# Mutating a Nanobody Against a DUF2693 Domain

The most distinctive residue of this site is an arginine: a long, positively charged side chain on a loop, with several histidines close by. It belongs to a DUF2693 domain-containing protein from Bacteroidaceae, the target here, whose sequence may cover only one domain of the whole protein. Nonpolar side chains and two exposed strands complete the surface.

Target: MKKQTLGHQPNHVTKEERVENLWKKLIRQETDLSDETIAWMTRRILQLTDYMAYGCALIAYRKQNGEFYMARGTLVYYEAHFHRKYDIEHIRNHVVYWDIEQQGWRTFQIENFLEWKPVVN

The binder is a nanobody. Residues in both chains are numbered sequentially, not by an antibody scheme.

Starting binder: QVQLVESGGRLVQTGGSLRLSCAASGDTFSIITMGWFRQAPGKEREFVAAIFWDTGTTYYADSVAGRFTISRDNAKNTVALQMNSLKPEDTAIYYCAATAIVGDDLLEDYWGQGTQVTVSS

Here is the predicted structure of the unmutated complex.
């Protein structure tokens, strides 16, 4: 018997699961990293975007030219500036942040992510 | 730099339809979103519609939902706004807007000069 139980919708996935699946696919396409590392990166970046909605993070990543970069970033000003909510699902392979020191909006590509930590005052 | 050029604004009757168009051009850029804002005389500029470039996902202000449709042509870097069932309160200058990654990692806003839409009784 292969029939589903009544009221069950086995293919319904959350927005977070859709973004997680997309980001794993995109990172895998661009890197030689293990599946374990890709899963860790994906989870860390999701946590970063959640945190930046309310706080400031110290973010480390590599630019496309390979240069190491570190910035204090936040998303607190995003809605006021862009007049819409930050929607990670539809920005695909980039993470947007406000660079506090440079006073400008920047992005990094998810496959270039290294790590982040909260800025605690 | 990105330049946005709108076209298509004119006088139409209540209940009529109108299609606005906007083309983006410039040196090395990647569009994240494009859309439309409007400003009626004596009022603040307000959001109308936006489209995420990679996914085609659309957002609409409540006042235009169901009447307006935004669409894109990725190959030509253009966005269009099909406006149906027009009302006198839709009278405004309509501005094309884009958010784009410029150069390696800068996220910038760009605005067109605006095109006038007038809906007569």
């Amino acid at each position: 018997m292969k029939k589903q139980t009544l009221g069950h919708q086995p293919n319904h996935v959350t927005k977070e699961e859709r973004v997680e699946n997309l980001w794993k696919k995109l990172i895998r396409q661009e890197t030689d990293l293990s599946d374990e590392t890709i899963a860790w990166m994906t989870r860390r970046i999701l946590q970063l975007t959640d945190y930046m909605a309310y706080g400031c993070a110290l973010i480390a990543y590599r630019k496309q030219n390979g240069e190491f970069y570190m910035a204090r970033g936040t998303l607190v000003y995003y809605e006021a500036h862009f007049h819409r909510k930050y929607d990670i699902e539809h920005i695909r392979n980039h993470v947007v942040y406000w660079d506090i020191e440079q006073q400008g909006w920047r992005t990094f590509q998810i496959e270039n992510f290294l790590e982040w930590k909260p800025v605690v005052n | 730099q990105v330049q946005l050029v709108e076209s298509g604004g004119r006088l139409v009757q209540t209940g009529g339809s109108l299609r606005l168009s906007c083309a983006a051009s410039g040196d090395t850029f990647s569009i994240i979103t494009m859309g439309w804002f409007r400003q009626a005389p004596g009022k603040e500029r307000e959001f109308v519609a936006a489209i995420f470039w990679d996914t085609g996902t659309t957002y609409y202000a409540d006042s235009v939902a169901g009447r307006f449709t935004i669409s894109r042509d990725n190959a030509k870097n253009t966005v269009a706004l099909q406006m149906n069932s027009l009302k006198p309160e839709d009278t405004a200058i309509y501005y094309c807007a884009a958010t784009a990654i410029v150069g390696d990692d800068l996220l910038e806003d760009y605005w067109g000069q605006g095109t006038q839409v007038t809906v007569s009784s």

The arginine is the target's Arg84. In the starting model, the binder's Thr33 and Thr99 hydrogen-bonded to it. CDR2 lay over the target's loop from Asp87 to Arg92, and CDR3 ran along the strand containing Arg106 and Thr107. Each mutant below was compared with the incumbent, the best design up to that point. All structures and effects described here are plausible computed predictions that no experiment has checked.

## 1. Threonine 33 to glutamic acid

In CDR1, the mutation threonine 33 to glutamic acid was predicted to be helpful, and the mutant became the incumbent. The binder's Thr33 had made a hydrogen bond to the target's Arg84. Glu33 made a salt bridge to the same residue and packed against it. The likely reason is charge: a negative side chain suits a positive arginine better than a neutral hydroxyl does. Elsewhere, the binder's Asp104 came to pack against the target's Lys63.

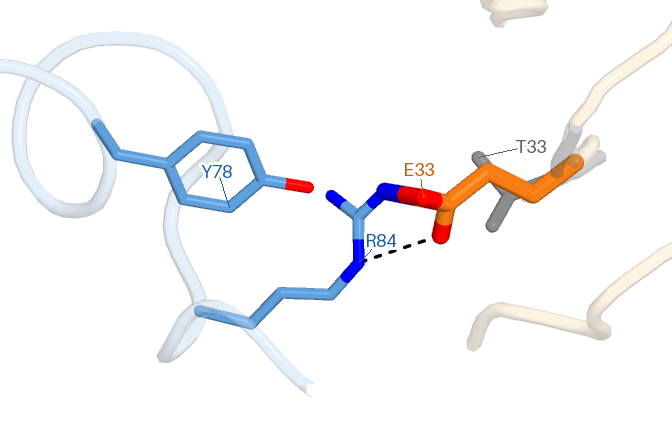
Close-up of threonine 33 to glutamic acid, with the old side chain in gray, the new one in orange, and the target's Tyr78 and Arg84 in blue. These views use one predicted model apiece and draw its polar contacts as dashes; the discussion ignores those that don't recur across predictions.

## 2. Leucine 107 to asparagine

The CDR3 mutation leucine 107 to asparagine was predicted to be harmful, so the incumbent stayed. The binder's Leu107 had packed against the target's Val96, Trp105 and Thr107, and its backbone had hydrogen-bonded to the backbone of Trp105. Asn107 kept no steady contact, and the whole binder shifted in its modelled pose. Asparagine's polar side chain was probably a poor substitute for leucine beside valine and tryptophan. The binder's Leu106 picked up packing on the target's Phe82 and Val96, but this did not rescue the prediction.

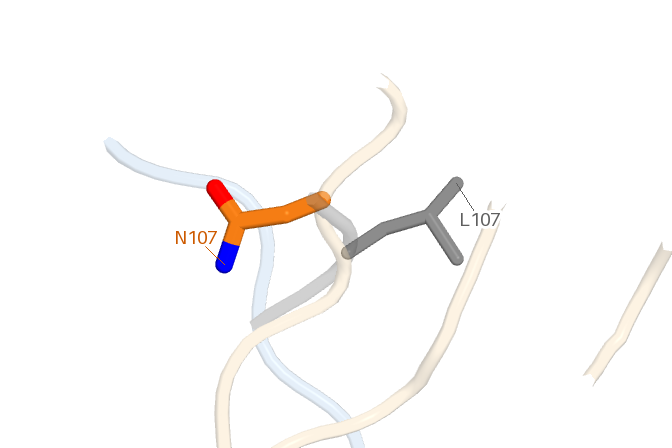
Close-up of leucine 107 to asparagine, with the old binder laid onto the new pose and no target residue drawn.

## 3. Tyrosine 59 to alanine

Tyrosine 59 to alanine, in CDR2, was predicted to be harmless: the mutant came out about level with the incumbent, which was kept. The binder's Tyr59 had hydrogen-bonded to the target's Asp87, and Ala59, with no polar group on its side chain, made no steady contact. The binder's Thr57 also lost its hydrogen bond to the target's His90, and Asp104 lost its packing on Lys63. The contacts alone do not explain why these losses cost so little.

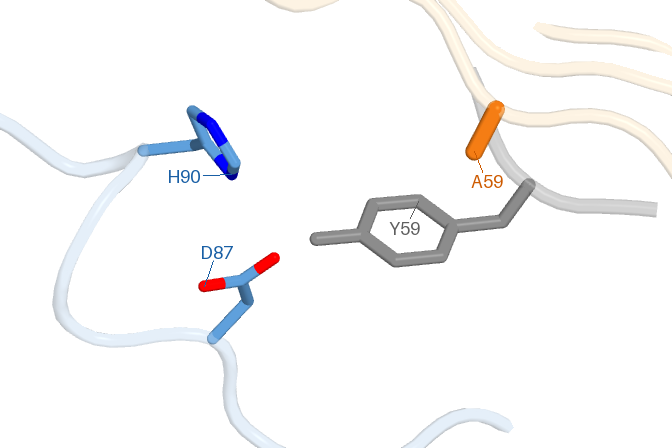
Close-up of tyrosine 59 to alanine, with the target's Asp87 and His90.

## 4. Isoleucine 32 to phenylalanine

Next came isoleucine 32 to phenylalanine in CDR1, predicted to be helpful and adopted as the new incumbent. The binder's Ile32 had packed on the target's Ile91; Phe32 packed on both Ile91 and Val96. A larger nonpolar side chain may have suited this nonpolar patch. The contacts did not all move in one direction, however. The binder's Asp104 gained a hydrogen bond to the target's Asn65, while Thr55 and Thr57 both lost hydrogen bonds to His90.

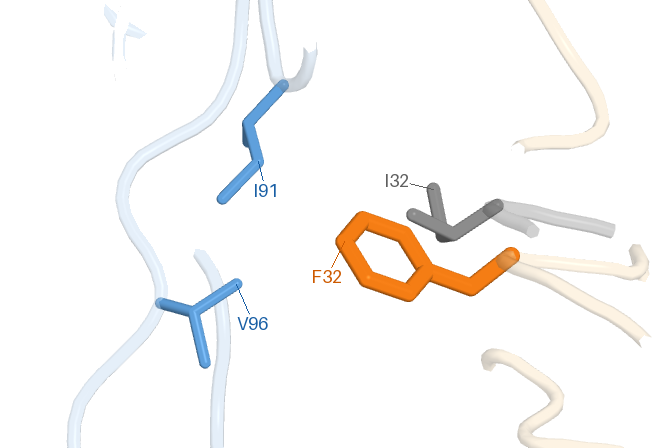
Close-up of isoleucine 32 to phenylalanine, with the target's Ile91 and Val96.

## 5. Phenylalanine 32 to threonine

At the same position, phenylalanine 32 to threonine was predicted to be harmless, neither gaining nor losing noticeably, and the incumbent stayed. The small Thr32 gave up the packing on the target's Ile91 and Val96 and made only a marginal contact with His94. The binder's Asp54 also lost its salt bridge to the target's Arg92. In partial exchange, the binder's Thr57 regained a hydrogen bond to His90, and Phe52 packed on Asp87. Those gains may have offset the losses, though the contacts do not settle it. The result cautions against crediting the aromatic ring too heavily.

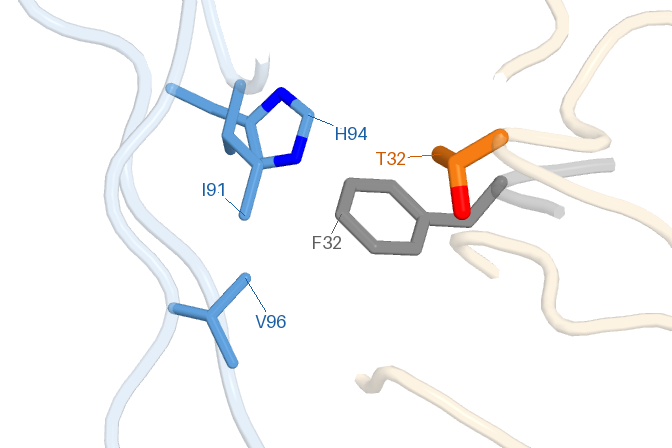
Close-up of phenylalanine 32 to threonine, with the target's Ile91, His94 and Val96.

## 6. Threonine 55 to serine

Threonine 55 to serine, a CDR2 mutation that removes a single methyl group, was predicted to be helpful and gave a new incumbent. The binder's Thr55 had packed on the target's Arg92, whereas Ser55 hydrogen-bonded to the backbone of His90. Serine keeps the hydroxyl but is smaller, which may have let it settle more easily against the loop. The binder's Phe32 also gained packing on His94, and Asp104 on Gln64.

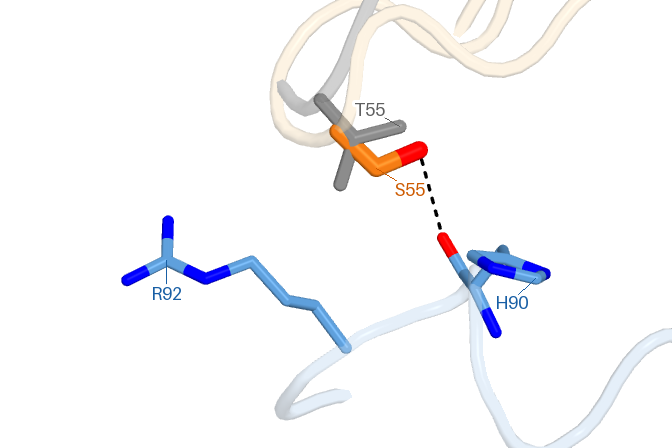
Close-up of threonine 55 to serine, with the target's His90 and Arg92.

## 7. Glutamic acid 108 to proline

In CDR3, glutamic acid 108 to proline was predicted to be severely harmful, and the incumbent stayed. The binder's Glu108 had made no steady contact with the target, while Pro108 packed on His81. Leu106 even gained packing on Val96 and a backbone hydrogen bond to the backbone of Trp105. On the other side, Asp104 lost its contacts with Gln64 and Asn65. The contact changes do not account for so large a drop; proline's rigid backbone may have suited this loop poorly.

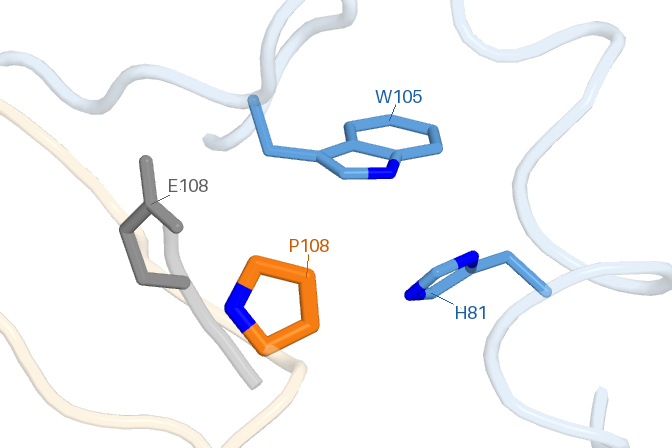
Close-up of glutamic acid 108 to proline, with the old binder laid onto the new pose and the target's His81 and Trp105.

## 8. Phenylalanine 32 to leucine, alanine 50 to lysine, aspartic acid 105 to serine

This mutant combined phenylalanine 32 to leucine in CDR1, alanine 50 to lysine in CDR2 and aspartic acid 105 to serine in CDR3. Together they were predicted to be severely harmful, leaving the incumbent in place. Leu32 kept packing on the target's Ile91 but lost His94 and Val96. Lys50 brought a positive charge close to the target's Arg84. The binder's Asp105 had made salt bridges to Lys63 and Arg106; Ser105 kept only a hydrogen bond to Arg106 and the backbone pairing with Thr107. Unfavorable charge changes probably contributed, but the trio cannot be separated.

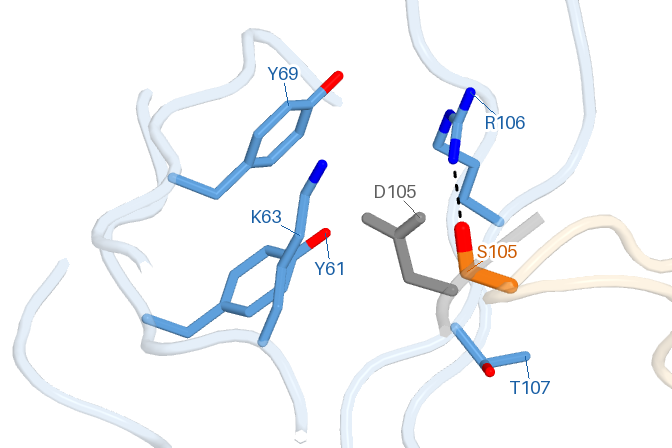
Close-up of aspartic acid 105 to serine, with the target's Tyr61, Lys63, Tyr69, Arg106 and Thr107.

## 9. Tyrosine 59 to histidine, leucine 106 to isoleucine, aspartic acid 109 to alanine

Tyrosine 59 to histidine in CDR2 was joined by leucine 106 to isoleucine and aspartic acid 109 to alanine in CDR3. The set was predicted to be severely harmful, and the incumbent held. His59 kept packing on the target's Arg84 but lost Tyr59's packing on, and hydrogen bond to, Asp87. Ile106 still packed on Arg106, much as Leu106 had. Ala109 lost the hydrogen bond that Asp109 had made to His81, as expected of a side chain without a polar group. The binder's Asp54 lost its salt bridge to Arg92 as well. No single mutation can be blamed.

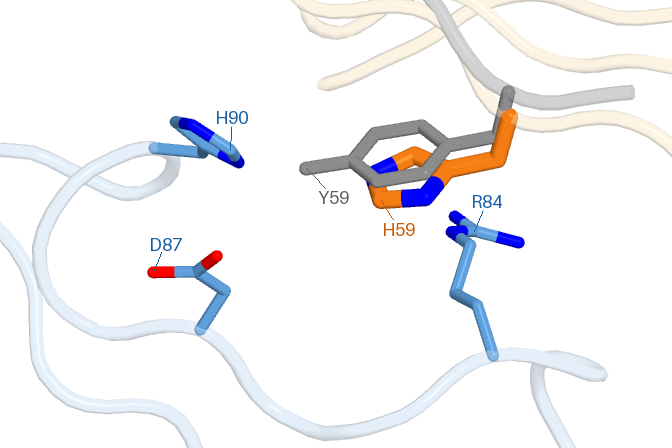
Close-up of tyrosine 59 to histidine, with the target's Arg84, Asp87 and His90.

## 10. Glutamic acid 33 to lysine, tyrosine 59 to histidine, leucine 106 to tryptophan

Here glutamic acid 33 to lysine in CDR1, tyrosine 59 to histidine in CDR2 and leucine 106 to tryptophan in CDR3 were made together. The prediction was again severely harmful, with no change of incumbent. Lys33 reversed the charge that had formed the salt bridge to the target's Arg84, and instead contacted Phe82. His59 lost the contacts with Asp87. Trp106 reached more of the target, packing on Gln102, Gly104 and Arg106. Losing the charge pairing at Arg84 may have mattered, but the shares of blame remain unknown.

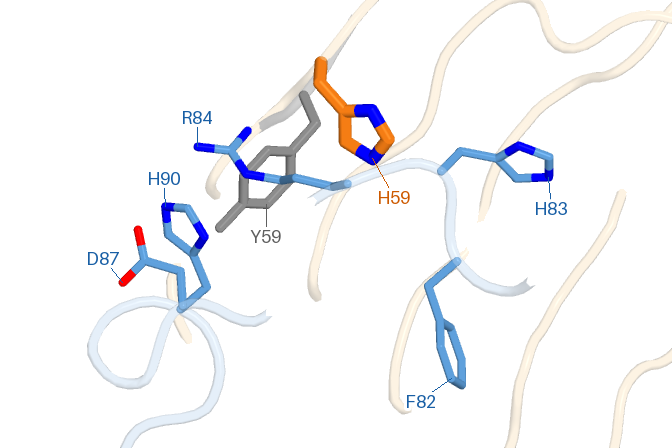
Close-up of tyrosine 59 to histidine, with the target's Phe82, His83, Arg84, Asp87 and His90.

## 11. Glutamic acid 33 to aspartic acid, aspartic acid 54 to glutamine, aspartic acid 105 to tryptophan

The mutations were glutamic acid 33 to aspartic acid in CDR1, aspartic acid 54 to glutamine in CDR2 and aspartic acid 105 to tryptophan in CDR3. As a group they were predicted to be severely harmful, so the incumbent was retained. Asp33 still made a salt bridge to the target's Arg84. Gln54, being neutral, lost the one to Arg92. Trp105 gave up the salt bridges to Lys63 and Arg106, packing on Gln102, Gly104 and Arg106 instead. The binder's Asp104 formed salt bridges to Lys63 and Arg106, but the pose shifted. Lost negative charge is a plausible factor, not an isolated one.

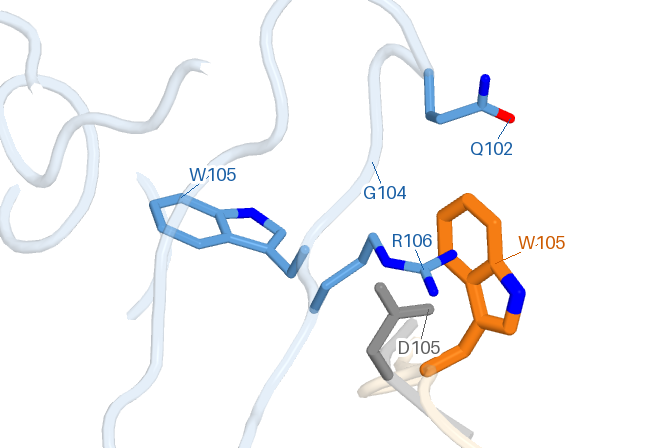
Close-up of aspartic acid 105 to tryptophan, with the old binder laid onto the new pose and the target's Gln102, Gly104, Trp105 and Arg106.

## 12. Serine 55 to tyrosine, isoleucine 101 to leucine, leucine 107 to proline

Serine 55 to tyrosine in CDR2 was tested with isoleucine 101 to leucine and leucine 107 to proline in CDR3. This combination was predicted to be severely harmful, and the incumbent stayed. In the incumbent, the binder's Ser55 hydrogen-bonded to the backbone of His90, Ile101 packed on His94 and Thr107, and Leu107 packed along the strand while pairing with the backbone of Trp105. The mutant's placement was too uncertain to read new contacts from. Proline at 107 cannot offer a backbone NH for hydrogen bonding, which may have contributed, but the mutations were not separated.

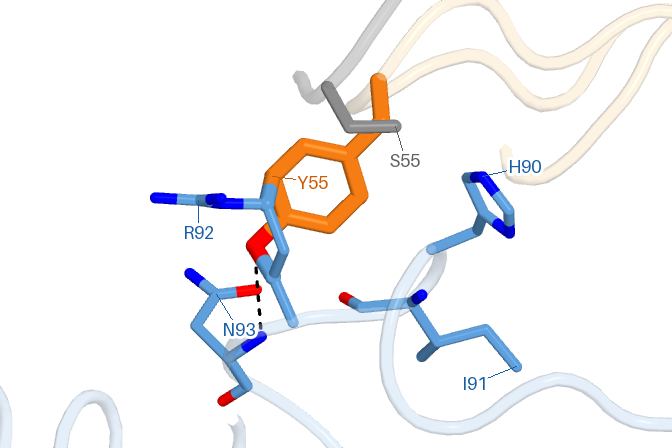
Close-up of serine 55 to tyrosine, with the target's His90, Ile91, Arg92 and Asn93.

## 13. Glutamic acid 33 to alanine, glycine 103 to serine, leucine 106 to methionine

Glutamic acid 33 to alanine in CDR1 was combined with glycine 103 to serine and leucine 106 to methionine in CDR3. Severely harmful was the prediction once more, and the incumbent remained. The binder's Glu33 had held the salt bridge to the target's Arg84, Leu106 had packed on Arg106, and Gly103 had made no steady contact. The model did not place this mutant reliably, so its contacts cannot be compared. Alanine cannot replace glutamic acid's charge, a possible part of the loss.

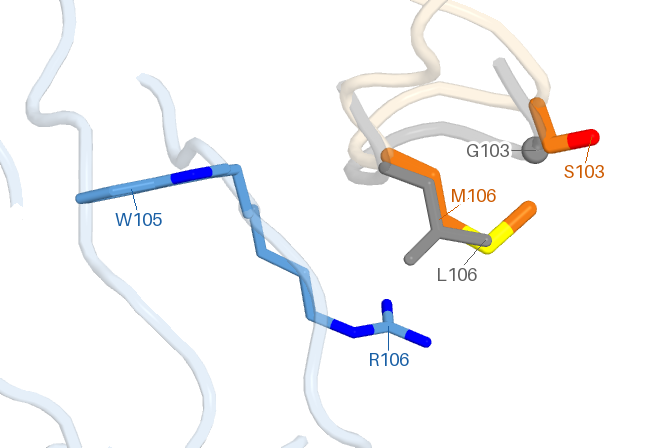
Close-up of glycine 103 to serine and leucine 106 to methionine, with the target's Trp105 and Arg106.

## 14. Threonine 99 to aspartic acid

A lone CDR3 mutation, threonine 99 to aspartic acid, was predicted to be severely harmful; the incumbent was unchanged. The binder's Thr99 had only grazed the target's Phe82, and Asp99 did the same. Further off, Asp104 lost packing on Gln64, and Leu107 lost packing on Arg106. These modest changes do not explain the size of the effect. A charged group beside an aromatic ring may simply have been unwelcome.

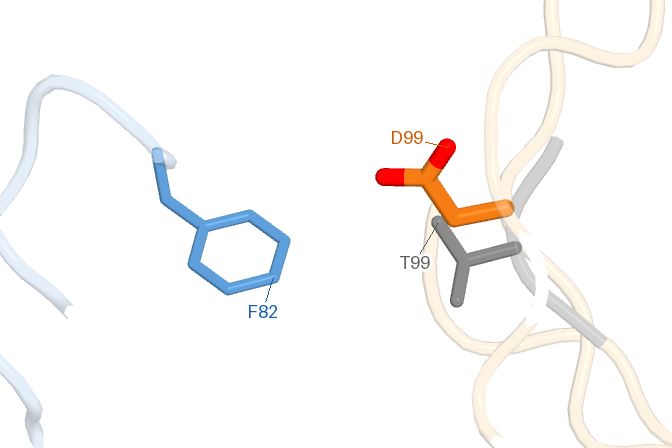
Close-up of threonine 99 to aspartic acid, with the target's Phe82.

## 15. Tyrosine 59 to alanine

Tyrosine 59 to alanine was tried again, now on a different incumbent, and this time was predicted to be harmful. The incumbent stayed. The binder's Tyr59 now packed on the target's Arg84 and Asp87 as well as hydrogen-bonding to Asp87, so there was more to lose. Ala59 packed only on His90. The binder's Asp54 lost its salt bridge to Arg92, and Ser55 its hydrogen bond to the backbone of His90. The extra contacts of Tyr59 may be why the same mutation cost more here.

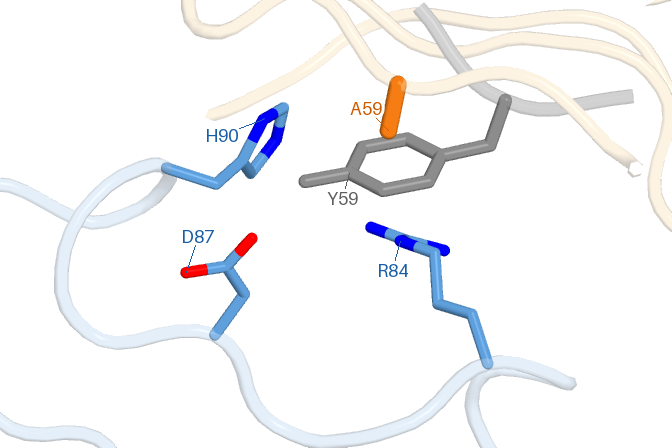
Close-up of tyrosine 59 to alanine, with the target's Arg84, Asp87 and His90.

## 16. Phenylalanine 32 to tyrosine, phenylalanine 52 to leucine, threonine 57 to serine

Phenylalanine 32 to tyrosine in CDR1 came with phenylalanine 52 to leucine and threonine 57 to serine in CDR2. The trio was predicted to be helpful, and it became the incumbent. Tyr32 kept the packing on the target's Ile91, His94 and Val96, added Phe82, and hydrogen-bonded to Tyr78. Leu52 kept His90 but lost Ile91, while Ser57 packed on His90 as Thr57 had. The binder's Asp105 lost its salt bridge to Lys63. Tyrosine's added hydroxyl offers a plausible benefit, but the credit belongs to the set.

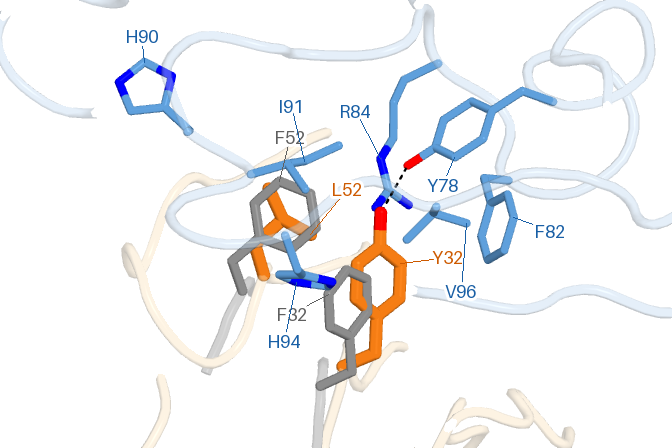
Close-up of phenylalanine 32 to tyrosine and phenylalanine 52 to leucine, with the target's Tyr78, Phe82, Arg84, His90, Ile91, His94 and Val96.

## 17. Tyrosine 32 to lysine

Tyrosine 32 to lysine was predicted to be harmful, and the incumbent stayed. Of the binder's Tyr32 contacts, Lys32 kept only the packing on the target's His94, losing the hydrogen bond to Tyr78 and the packing on Phe82, Ile91 and Val96. A charged, flexible chain is probably a poor match for this largely nonpolar and aromatic patch.

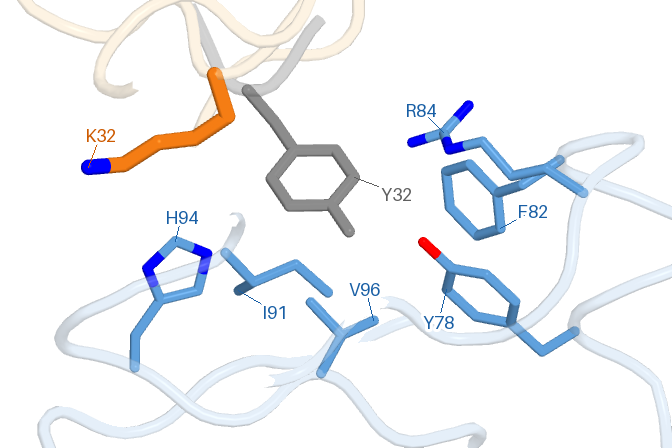
Close-up of tyrosine 32 to lysine, with the target's Tyr78, Phe82, Arg84, Ile91, His94 and Val96.

## 18. Tyrosine 59 to arginine

With tyrosine 59 to arginine, the prediction was severely harmful, and the incumbent was kept. Arg59 hydrogen-bonded to the backbone of the target's His83 and still packed on Arg84, but lost both contacts with Asp87. Placing one positive charge against another is the likeliest problem. The binder's Glu33 also lost its packing on Phe82.

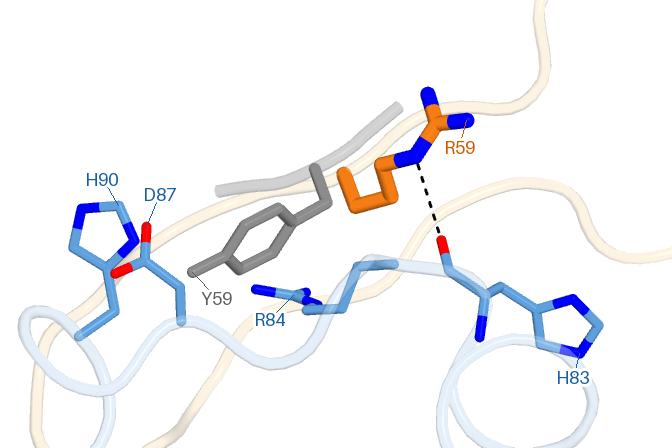
Close-up of tyrosine 59 to arginine, with the target's His83, Arg84, Asp87 and His90.

## The final design

The best design overall was the mutant from section 16, which carried tyrosine 32, glutamic acid 33, leucine 52, serine 55 and serine 57. It was predicted to be far better than the starting binder, with a confidently modelled interface.

Final binder: QVQLVESGGRLVQTGGSLRLSCAASGDTFSIYEMGWFRQAPGKEREFVAAILWDSGSTYYADSVAGRFTISRDNAKNTVALQMNSLKPEDTAIYYCAATAIVGDDLLEDYWGQGTQVTVSS

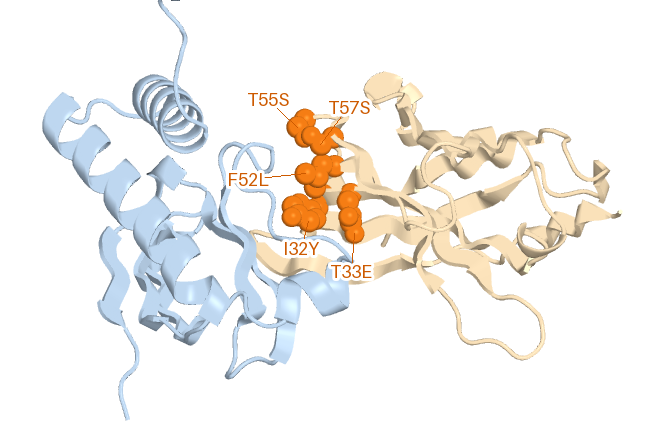
The whole final complex, with the target in pale blue, the binder in pale orange, and the side chains that differ from the start shown as orange spheres.

## What this target wants from a binder

The predictions favor a negative side chain at binder position 33, facing the target's Arg84. Glutamic acid helped there on its own. Aspartic acid kept the salt bridge but appeared only in a failing combination, as did lysine and alanine, so their individual effects are unknown.

At position 32, a large aromatic side chain suits the patch formed by the target's Phe82, Ile91, His94 and Val96. Phenylalanine helped alone, and tyrosine helped as part of a set. The preference is not strict, since threonine matched phenylalanine, but lysine is best avoided.

Position 55 favors a small hydroxyl side chain, with serine ahead of threonine beside His90. At position 59, tyrosine is the safest choice, reaching both Arg84 and Asp87. Alanine ranged from harmless to harmful depending on the incumbent, and arginine was severely harmful.

In CDR3, leucine 107 should stay nonpolar against Val96 and Trp105, as asparagine was harmful. The predictions also warn against aspartic acid at 99 and proline at 108. Aspartic acids 105 and 109 look worth keeping for their contacts with Arg106 and His81, though they were replaced only within combinations. The same doubt covers changes at leucine 106, and the separate contributions of leucine 52 and serine 57 remain open.

Overall, the predictions favor negative charge opposite the target's arginines, aromatic or nonpolar side chains over its nonpolar patches, and small polar groups along the His90 loop. They disfavor new positive charge near Arg84.